Student: The target is spastin, known as an enzyme that severs microtubules. The stretch used here offers a nanobody a helical face with an awkward mix: a cluster of acids at one end, a greasy strip, and basic and polar side chains in between. How does one binder satisfy all of that?

Tutor: By placing each kind of side chain opposite its match, and finding out where substitutes are tolerated. Keep one caution in mind: every structure and every binding result we discuss is computed, and none has been measured.

Student: Here are the sequences, each numbered straight along its chain.
Target, spastin: MGSMEAERVRVFHKQAFEYISIALRIDEDEKAGQKEQAVEWYKKGIEELEKGIAVIVTGQGEQCERARRLQAKMMTNLVMAKDRLQLLE
Starting nanobody: QVQLQESGGGLVQAGGSLRLSCAASGITLSDYDGAWYRQTPGKQRERIAIIYKSGSTRYVDSVKGRFTISRDDAKNTMYLQMNSLIPEDTAVYYCNLETFEDGDVTQFWGRGTQVTVSS

Tutor: In the starting model, binder Y52, S54 and R58 face target acids D27, E28 and E30. Binder F100 lies on target F17, I20, L24 and M80. Binder D33 and E98 pair with target R84, and binder D104 with target K73. That is our first current lead.

Student: The first candidate pairs Y52K with Y59E, both in CDR2. Y52 hydrogen-bonds to target D27 and rests against D27 and E28, while Y59 only grazes target L87. Suppose both swaps were present. Would this become a poorer binder of the target?

Tutor: Yes, a much poorer one, by prediction. The model no longer settles on a way for the two proteins to fit, so there are no new contacts to read. A lysine near acids sounds sensible, but charge matching evidently isn't enough to rescue this pair, and we can't say which swap does the harm. The starting design stays the lead.

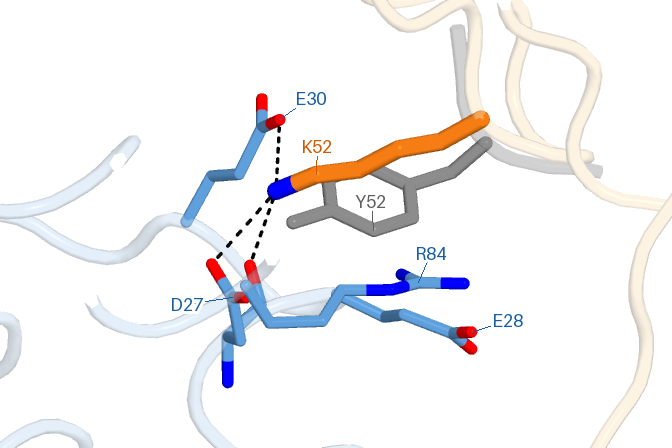
Y52K in close-up, old side chain gray and new one orange, with target residues D27, E28, E30 and R84 in blue. Each close-up shows one of several predicted models, with close polar atoms joined by dashes; the description keeps to bonds found in a majority of the models.

Student: Next, Y52N with S56R. Y52 has the contacts I just gave, and S56, also in CDR2, lightly brushes target E28. Before I put these on the order sheet, tell me: do they hurt binding to the target?

Tutor: Yes, predicted binding suffers badly. Again no dependable arrangement emerges, so the contacts can't explain it. One possible factor is that asparagine is smaller than tyrosine and has no aromatic ring to lay against D27 and E28. The lead is unchanged.

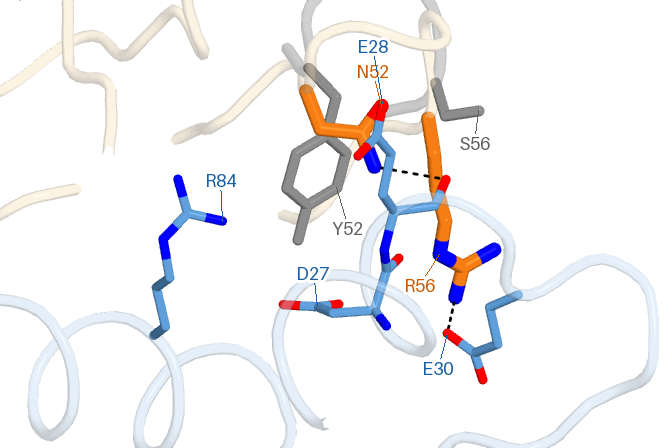
Y52N and S56R in close-up, with target residues D27, E28, E30 and R84.

Student: Then S56R by itself, with Y52 left alone. After this swap, how well does this binder bind?

Tutor: Probably better than before, so S56R is carried forward. In the model R56 forms a salt bridge with target D27, hydrogen-bonds to the backbone of D27 and E28, and lies against E28 and E30. A likely reason is simple: a positive side chain has arrived among negative ones. It also tells us that, with R56 present, Y52N is what sinks the previous candidate.

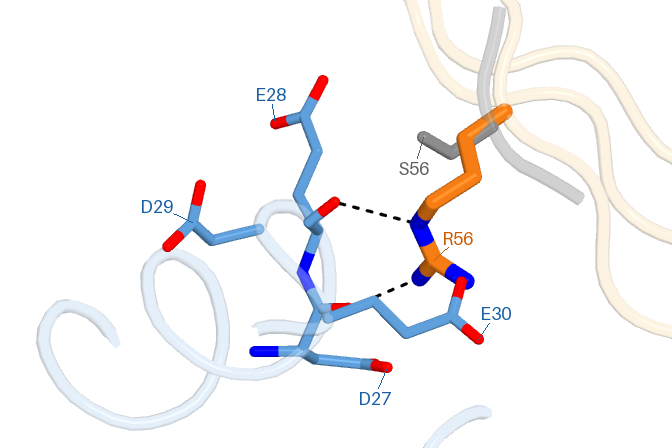
S56R in close-up, with target residues D27, E28, D29 and E30.

Student: Now CDR3. F100L replaces a phenylalanine that touches target F17, I20, L24 and M80. Does it raise, lower or preserve binding to the target?

Tutor: It lowers it, by prediction. L100 reaches only F17 and L24, although the backbone of neighboring G103 picks up a hydrogen bond to target H13. Leucine is greasy too, so the loss probably reflects its smaller, non-aromatic side chain covering less of the strip. F100 stays.

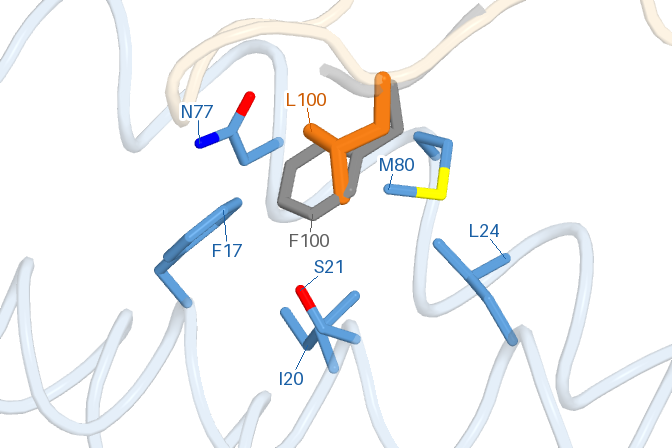
F100L in close-up, with target residues F17, I20, S21, L24, N77 and M80.

Student: Back to position 52, with Y52R alone. The tyrosine still bonds to D27 and leans on D27 and E28. Could you give me your best estimate of whether it strengthens, weakens or preserves binding to the target?

Tutor: It weakens it, and by a lot, on this estimate. R52 does gain a salt bridge with target D27, but it also sits near target R84, a like charge. Meanwhile R56 loses its hydrogen bond to the D27 backbone. I infer that repulsion from R84, and perhaps competition between two arginines for D27, outweigh the new pairing. The lead keeps Y52.

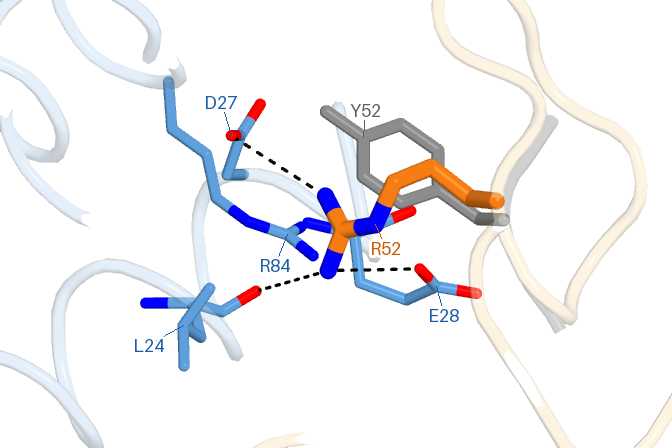
Y52R in close-up, with target residues L24, D27, E28 and R84.

Student: The next candidate joins G103K and V105L in CDR3. G103 gives a backbone hydrogen bond to target N77, and V105 touches T76, N77 and M80. Suppose both were present. Would this become a poorer binder?

Tutor: Yes, a poorer one is predicted. K103 now lies against target H13 and F17 without the bond to N77, and L105 keeps T76 and M80 but not N77. Placing a charged lysine beside an aromatic residue such as F17 may be part of the cost, though the two swaps can't be separated here. Neither is kept.

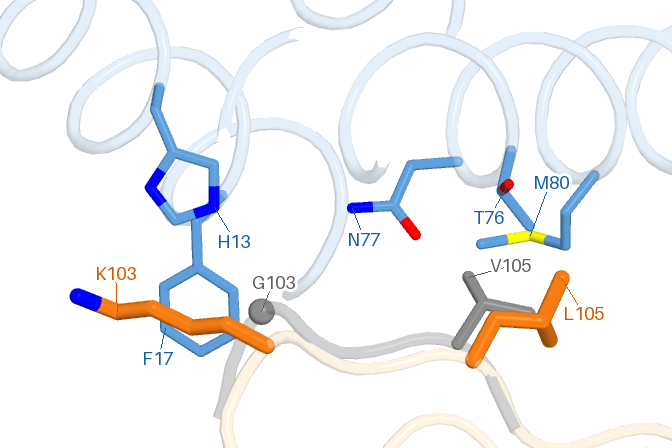
V105L and G103K in close-up, with target residues H13, F17, T76, N77 and M80.

Student: What about F100Y with V105F? F100 covers F17, I20, L24 and M80, and V105 is as you described. Before this goes on the order sheet: does it hurt binding to the target?

Tutor: No, it helps, and the predicted gain is large. Y100 keeps F17, I20 and L24. F105 takes up I20, N77 and M80 and adds a backbone hydrogen bond to N77. Binder D104 gives up its salt bridge with K73 but hydrogen-bonds to target H13 and N77. The likely gain is more aromatic surface on the greasy strip, though we can't yet divide the credit. Both swaps join S56R in the current lead.

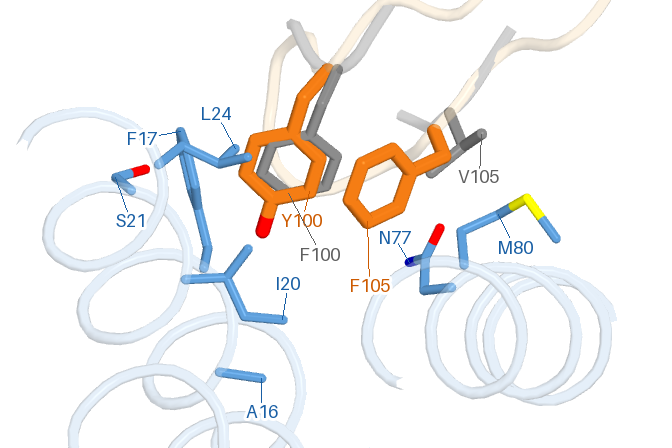
F100Y and V105F in close-up, with target residues A16, F17, I20, S21, L24, N77 and M80.

Student: D104 now bonds to H13 and N77 and rests on K73. After D104V, how well does this binder bind?

Tutor: Probably far less well than before. V104 makes only slight contact with K73 and N77, and both hydrogen bonds are gone. Valine has no polar group to replace them, which is the probable reason. D104 stays.

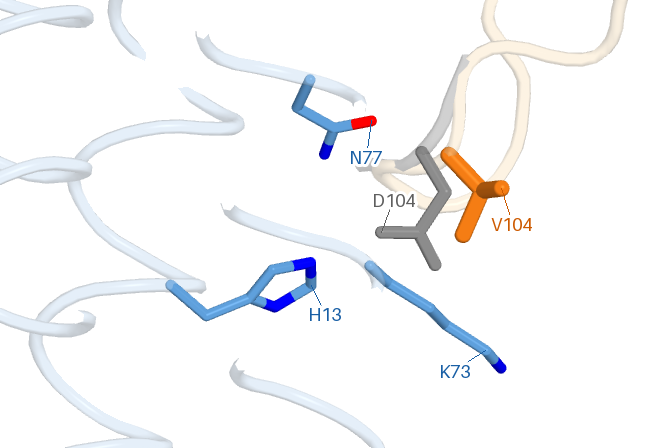
D104V in close-up, with target residues H13, K73 and N77.

Student: Another candidate combines R56I with D104K. In this lead R56 leans on target D29, and D104 has the contacts we just covered. Does the pair raise, lower or preserve binding to the target?

Tutor: It lowers it sharply, by prediction, and the model finds no trustworthy fit. Both swaps run against the local charge: isoleucine removes a positive group near acids, and lysine puts one near K73. That is a plausible reading, but the candidate can't say which matters more. The lead stands.

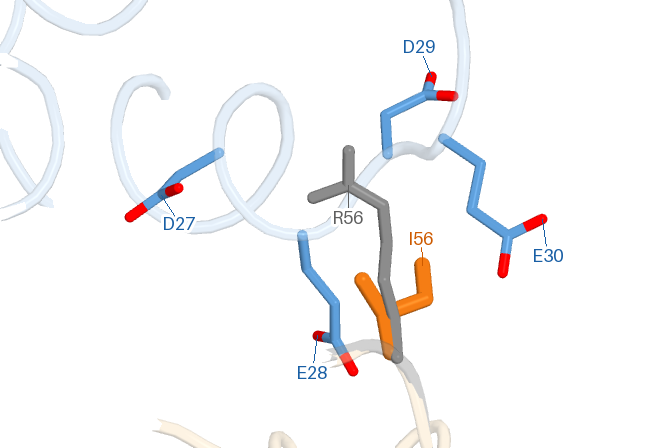
R56I laid onto the earlier design's pose, with target residues D27, E28, D29 and E30.

Student: G34A in CDR1 and T106N in CDR3 are odd ones, since neither G34 nor T106 has a steady contact with the target. What's your best estimate: do they strengthen, weaken or preserve binding?

Tutor: They strengthen it, by this estimate, so both are carried forward. A34 and N106 still don't touch the target. Elsewhere, binder R47 gains contact with target D83 and L87, and R56 with E28. Those shifts don't establish a cause, and the swaps came together, so the reason remains open.

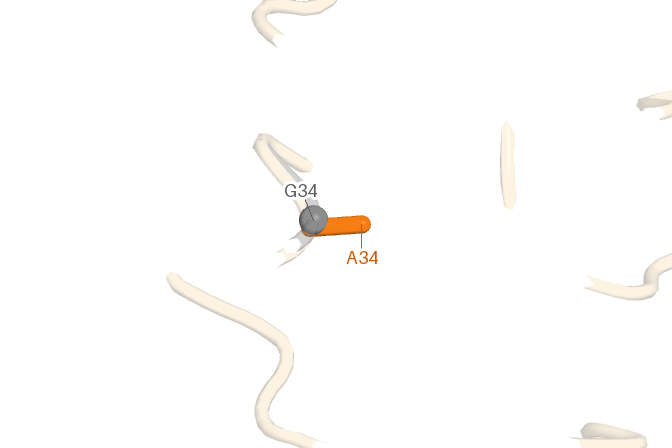
G34A in close-up, with no target residue close enough to be drawn.

Student: Next is R58K in CDR2. R58 forms salt bridges with target D27 and E30, hydrogen-bonds to the D27 backbone, and lies along L87 and L88. Suppose K58 were present. Would this become a poorer binder?

Tutor: Yes, a poorer one, by prediction. K58 keeps the salt bridge with D27 and the contact with L88, but loses E30, L87 and the backbone bond. The charge is the same, so the likely difference is arginine's larger group, which can form more hydrogen bonds. R58 stays.

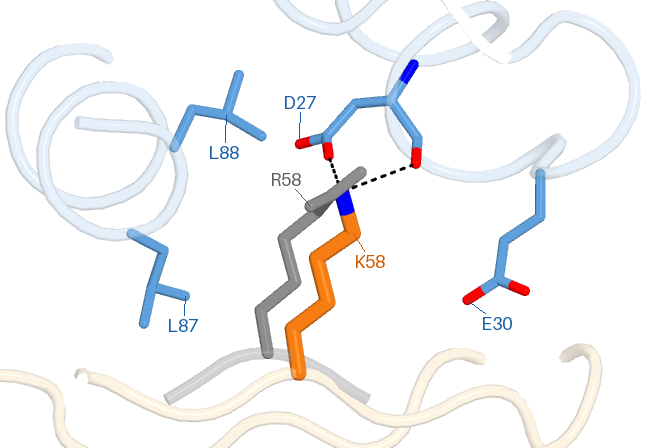
R58K in close-up, with target residues D27, E30, L87 and L88.

Student: Y59W comes with D104I. Y59 still only skims L87, and D104 bonds to H13 and N77 and rests on K73. Before I add them to the order sheet, do they hurt binding to the target?

Tutor: Yes, binding is predicted to suffer. W59 does no more than Y59 did, while I104 keeps K73 but loses both hydrogen bonds. Losing that polar group is the likelier cause, though the pair doesn't prove it. The lead is unchanged.

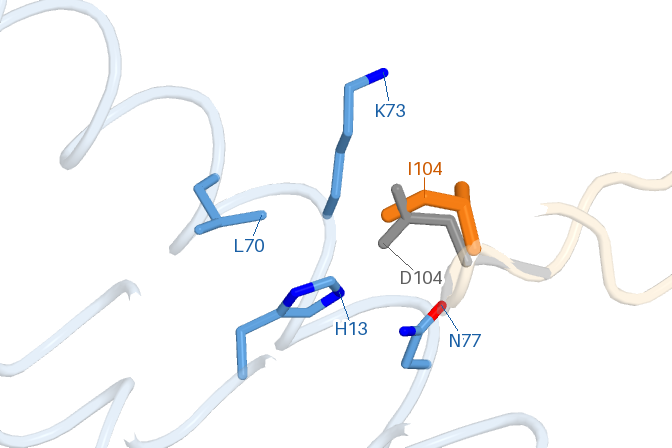
D104I in close-up, with target residues H13, L70, K73 and N77.

Student: Then Y52I with D104E. Y52 bonds to D27 and touches D27 and E28, and D104 is as before. After these swaps, how well does this binder bind?

Tutor: Probably far less well than before. I52 touches only E28, and E104 rests on K73 without the bonds to H13 and N77. Binder S54 also loses its hydrogen bonds to E28. Glutamate keeps the charge but is longer, so size may matter at 104, but the blame is shared with I52. Neither is adopted.

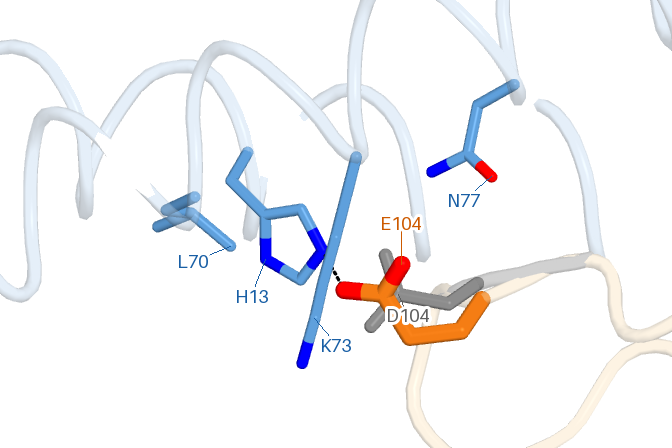
D104E in close-up, with target residues H13, L70, K73 and N77.

Student: G103K returns, this time alone. The G103 backbone now bonds to both H13 and N77. Does the swap raise, lower or preserve binding to the target?

Tutor: It lowers it, and the predicted drop is large. K103 keeps the backbone bond to H13, loses the one to N77, and lays its side chain on H13 and F17. Probably a long, charged side chain is a poor exchange for glycine at this spot. G103 stays.

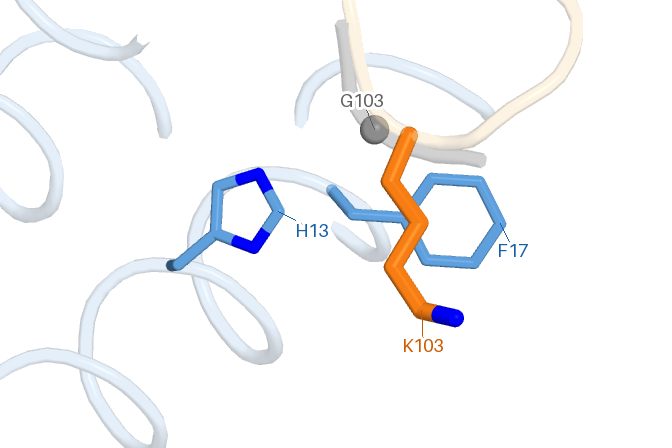
G103K in close-up, with target residues H13 and F17.

Student: Y52G strips the side chain from a position that bonds to D27 and touches D27 and E28. Your best estimate: does it strengthen, weaken or preserve binding?

Tutor: It preserves it, by this estimate. G52 merely brushes E28, so the tyrosine's visible contacts seem to be worth little in this lead. The contacts alone don't explain why their loss costs so little. With no predicted gain, Y52 is retained.

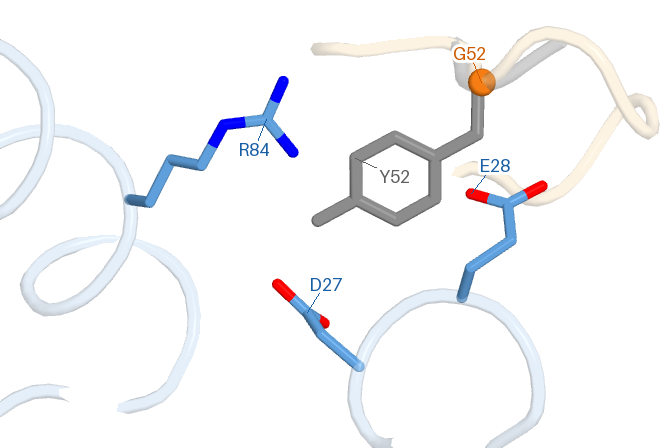
Y52G in close-up, with target residues D27, E28 and R84.

Student: I50L, in CDR2, replaces an isoleucine that touches target L87. Suppose it were present. Would this become a poorer binder?

Tutor: No, about as good as before, by prediction. L50 keeps L87 and adds contact with R84. The two side chains are equally greasy and the same size, which probably accounts for the match. The lead keeps I50.

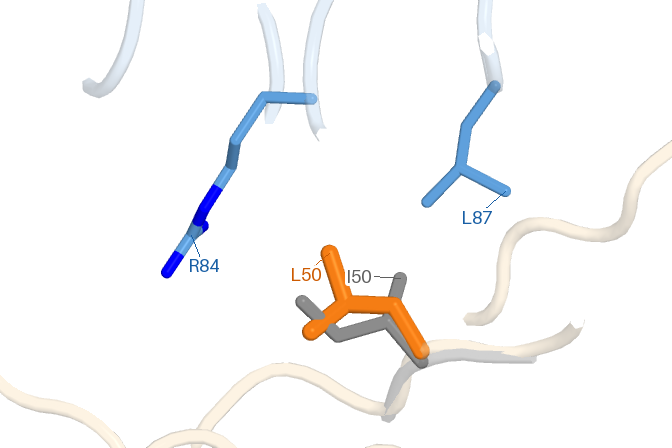
I50L in close-up, with target residues R84 and L87.

Student: Now Y100A with D104S. Y100 covers F17, I20 and L24, and D104 bonds to H13 and N77 and rests on K73. Before they go on the order sheet, do they hurt binding to the target?

Tutor: Yes, predicted binding suffers greatly. A100 touches only F17, whereas S104 keeps every contact D104 had. That points toward the lost aromatic ring at 100, but serine also removes a negative charge near K73, so the split is uncertain. Both originals stay.

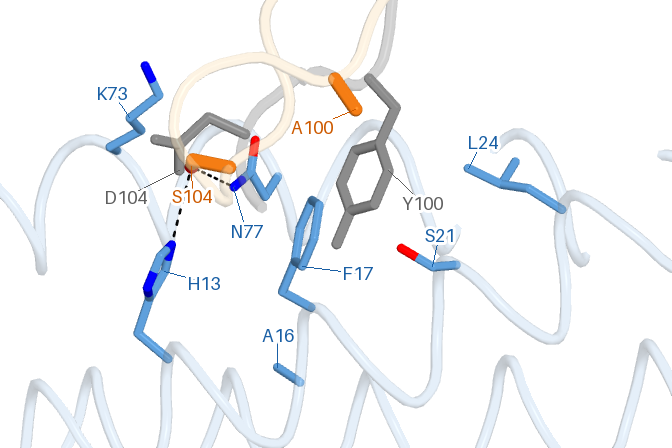
D104S and Y100A in close-up, with target residues H13, A16, F17, S21, L24, K73 and N77.

Student: F105V puts the starting valine back. F105 now touches I20, L24, N77, M80 and A81, with a backbone bond to N77. After the swap, how well does this binder bind?

Tutor: Probably much less well than before. V105 touches T76, N77 and M80 but loses I20, L24, A81 and the backbone bond, and D104 loses its contacts with H13, K73 and N77. Valine is likely too small to cover the strip. So, with Y100 in place, F105 matters a great deal, and it stays.

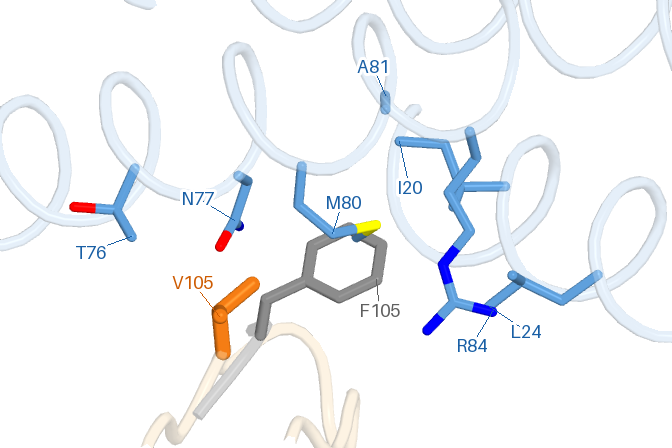
F105V in close-up, with target residues I20, L24, T76, N77, M80, A81 and R84.

Student: I50F comes with R56W. I50 touches L87. R56 forms a salt bridge with E30, hydrogen-bonds to the backbone of D27 and E30, and lies against E28 and E30. Does the pair raise, lower or preserve binding to the target?

Tutor: It lowers it, by prediction. F50 touches R84 and L87, but W56 keeps only E30, and binder Y37 loses its hydrogen bond to target D83. Losing arginine's charge beside the acids is a likely contributor, though F50 may share the blame. Neither is adopted.

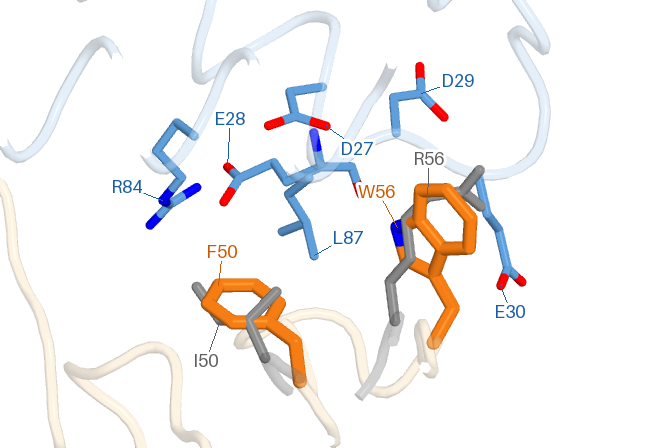
R56W and I50F in close-up, with target residues D27, E28, D29, E30, R84 and L87.

Student: So which design finishes as the best?

Tutor: The one carrying S56R, F100Y, V105F, G34A and T106N, predicted to bind far better than the start.
Final nanobody: QVQLQESGGGLVQAGGSLRLSCAASGITLSDYDAAWYRQTPGKQRERIAIIYKSGRTRYVDSVKGRFTISRDDAKNTMYLQMNSLIPEDTAVYYCNLETYEDGDFNQFWGRGTQVTVSS

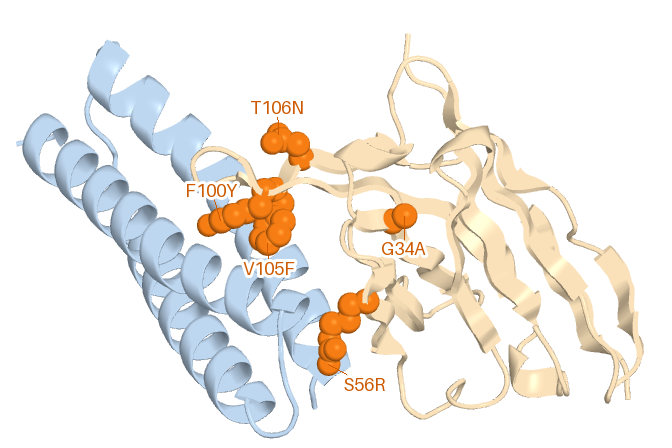
The whole final complex, target pale blue and binder pale orange, with the side chains that differ from the start as orange spheres.

Student: What does this target want from a binder, then?

Tutor: The predictions favor three things. First, arginines facing the acids D27, E28 and E30: R56 helps on its own, and R58 does better than lysine. Placement counts, though, because Y52R fails beside R84. Position 52 accepts tyrosine or glycine, while asparagine fails and lysine and isoleucine fail in company.

Second, aromatic side chains on the strip formed by F17, I20, L24 and M80. F105 clearly beats valine once Y100 is there. At 100, phenylalanine beats leucine, and tyrosine does well alongside F105, but its own share is unresolved.

Third, a compact polar hinge between them. Keep G103, since lysine there is costly, and keep D104 near H13, K73 and N77. Valine fails there alone; lysine, isoleucine, glutamate and serine all appear in losing pairs, so their individual costs are less certain.

Student: And the rest?

Tutor: Position 50 wants a modest greasy residue against L87, and isoleucine and leucine serve equally. D33 and E98 pair with R84 in the final model, which makes sense by charge, but no swap tests them. G34A and T106N help as a pair without touching the target, a reminder that contacts don't explain everything. Above all, avoid adding positive charge near R84 or K73, trimming the aromatics, or giving up R56's charge beside the acids.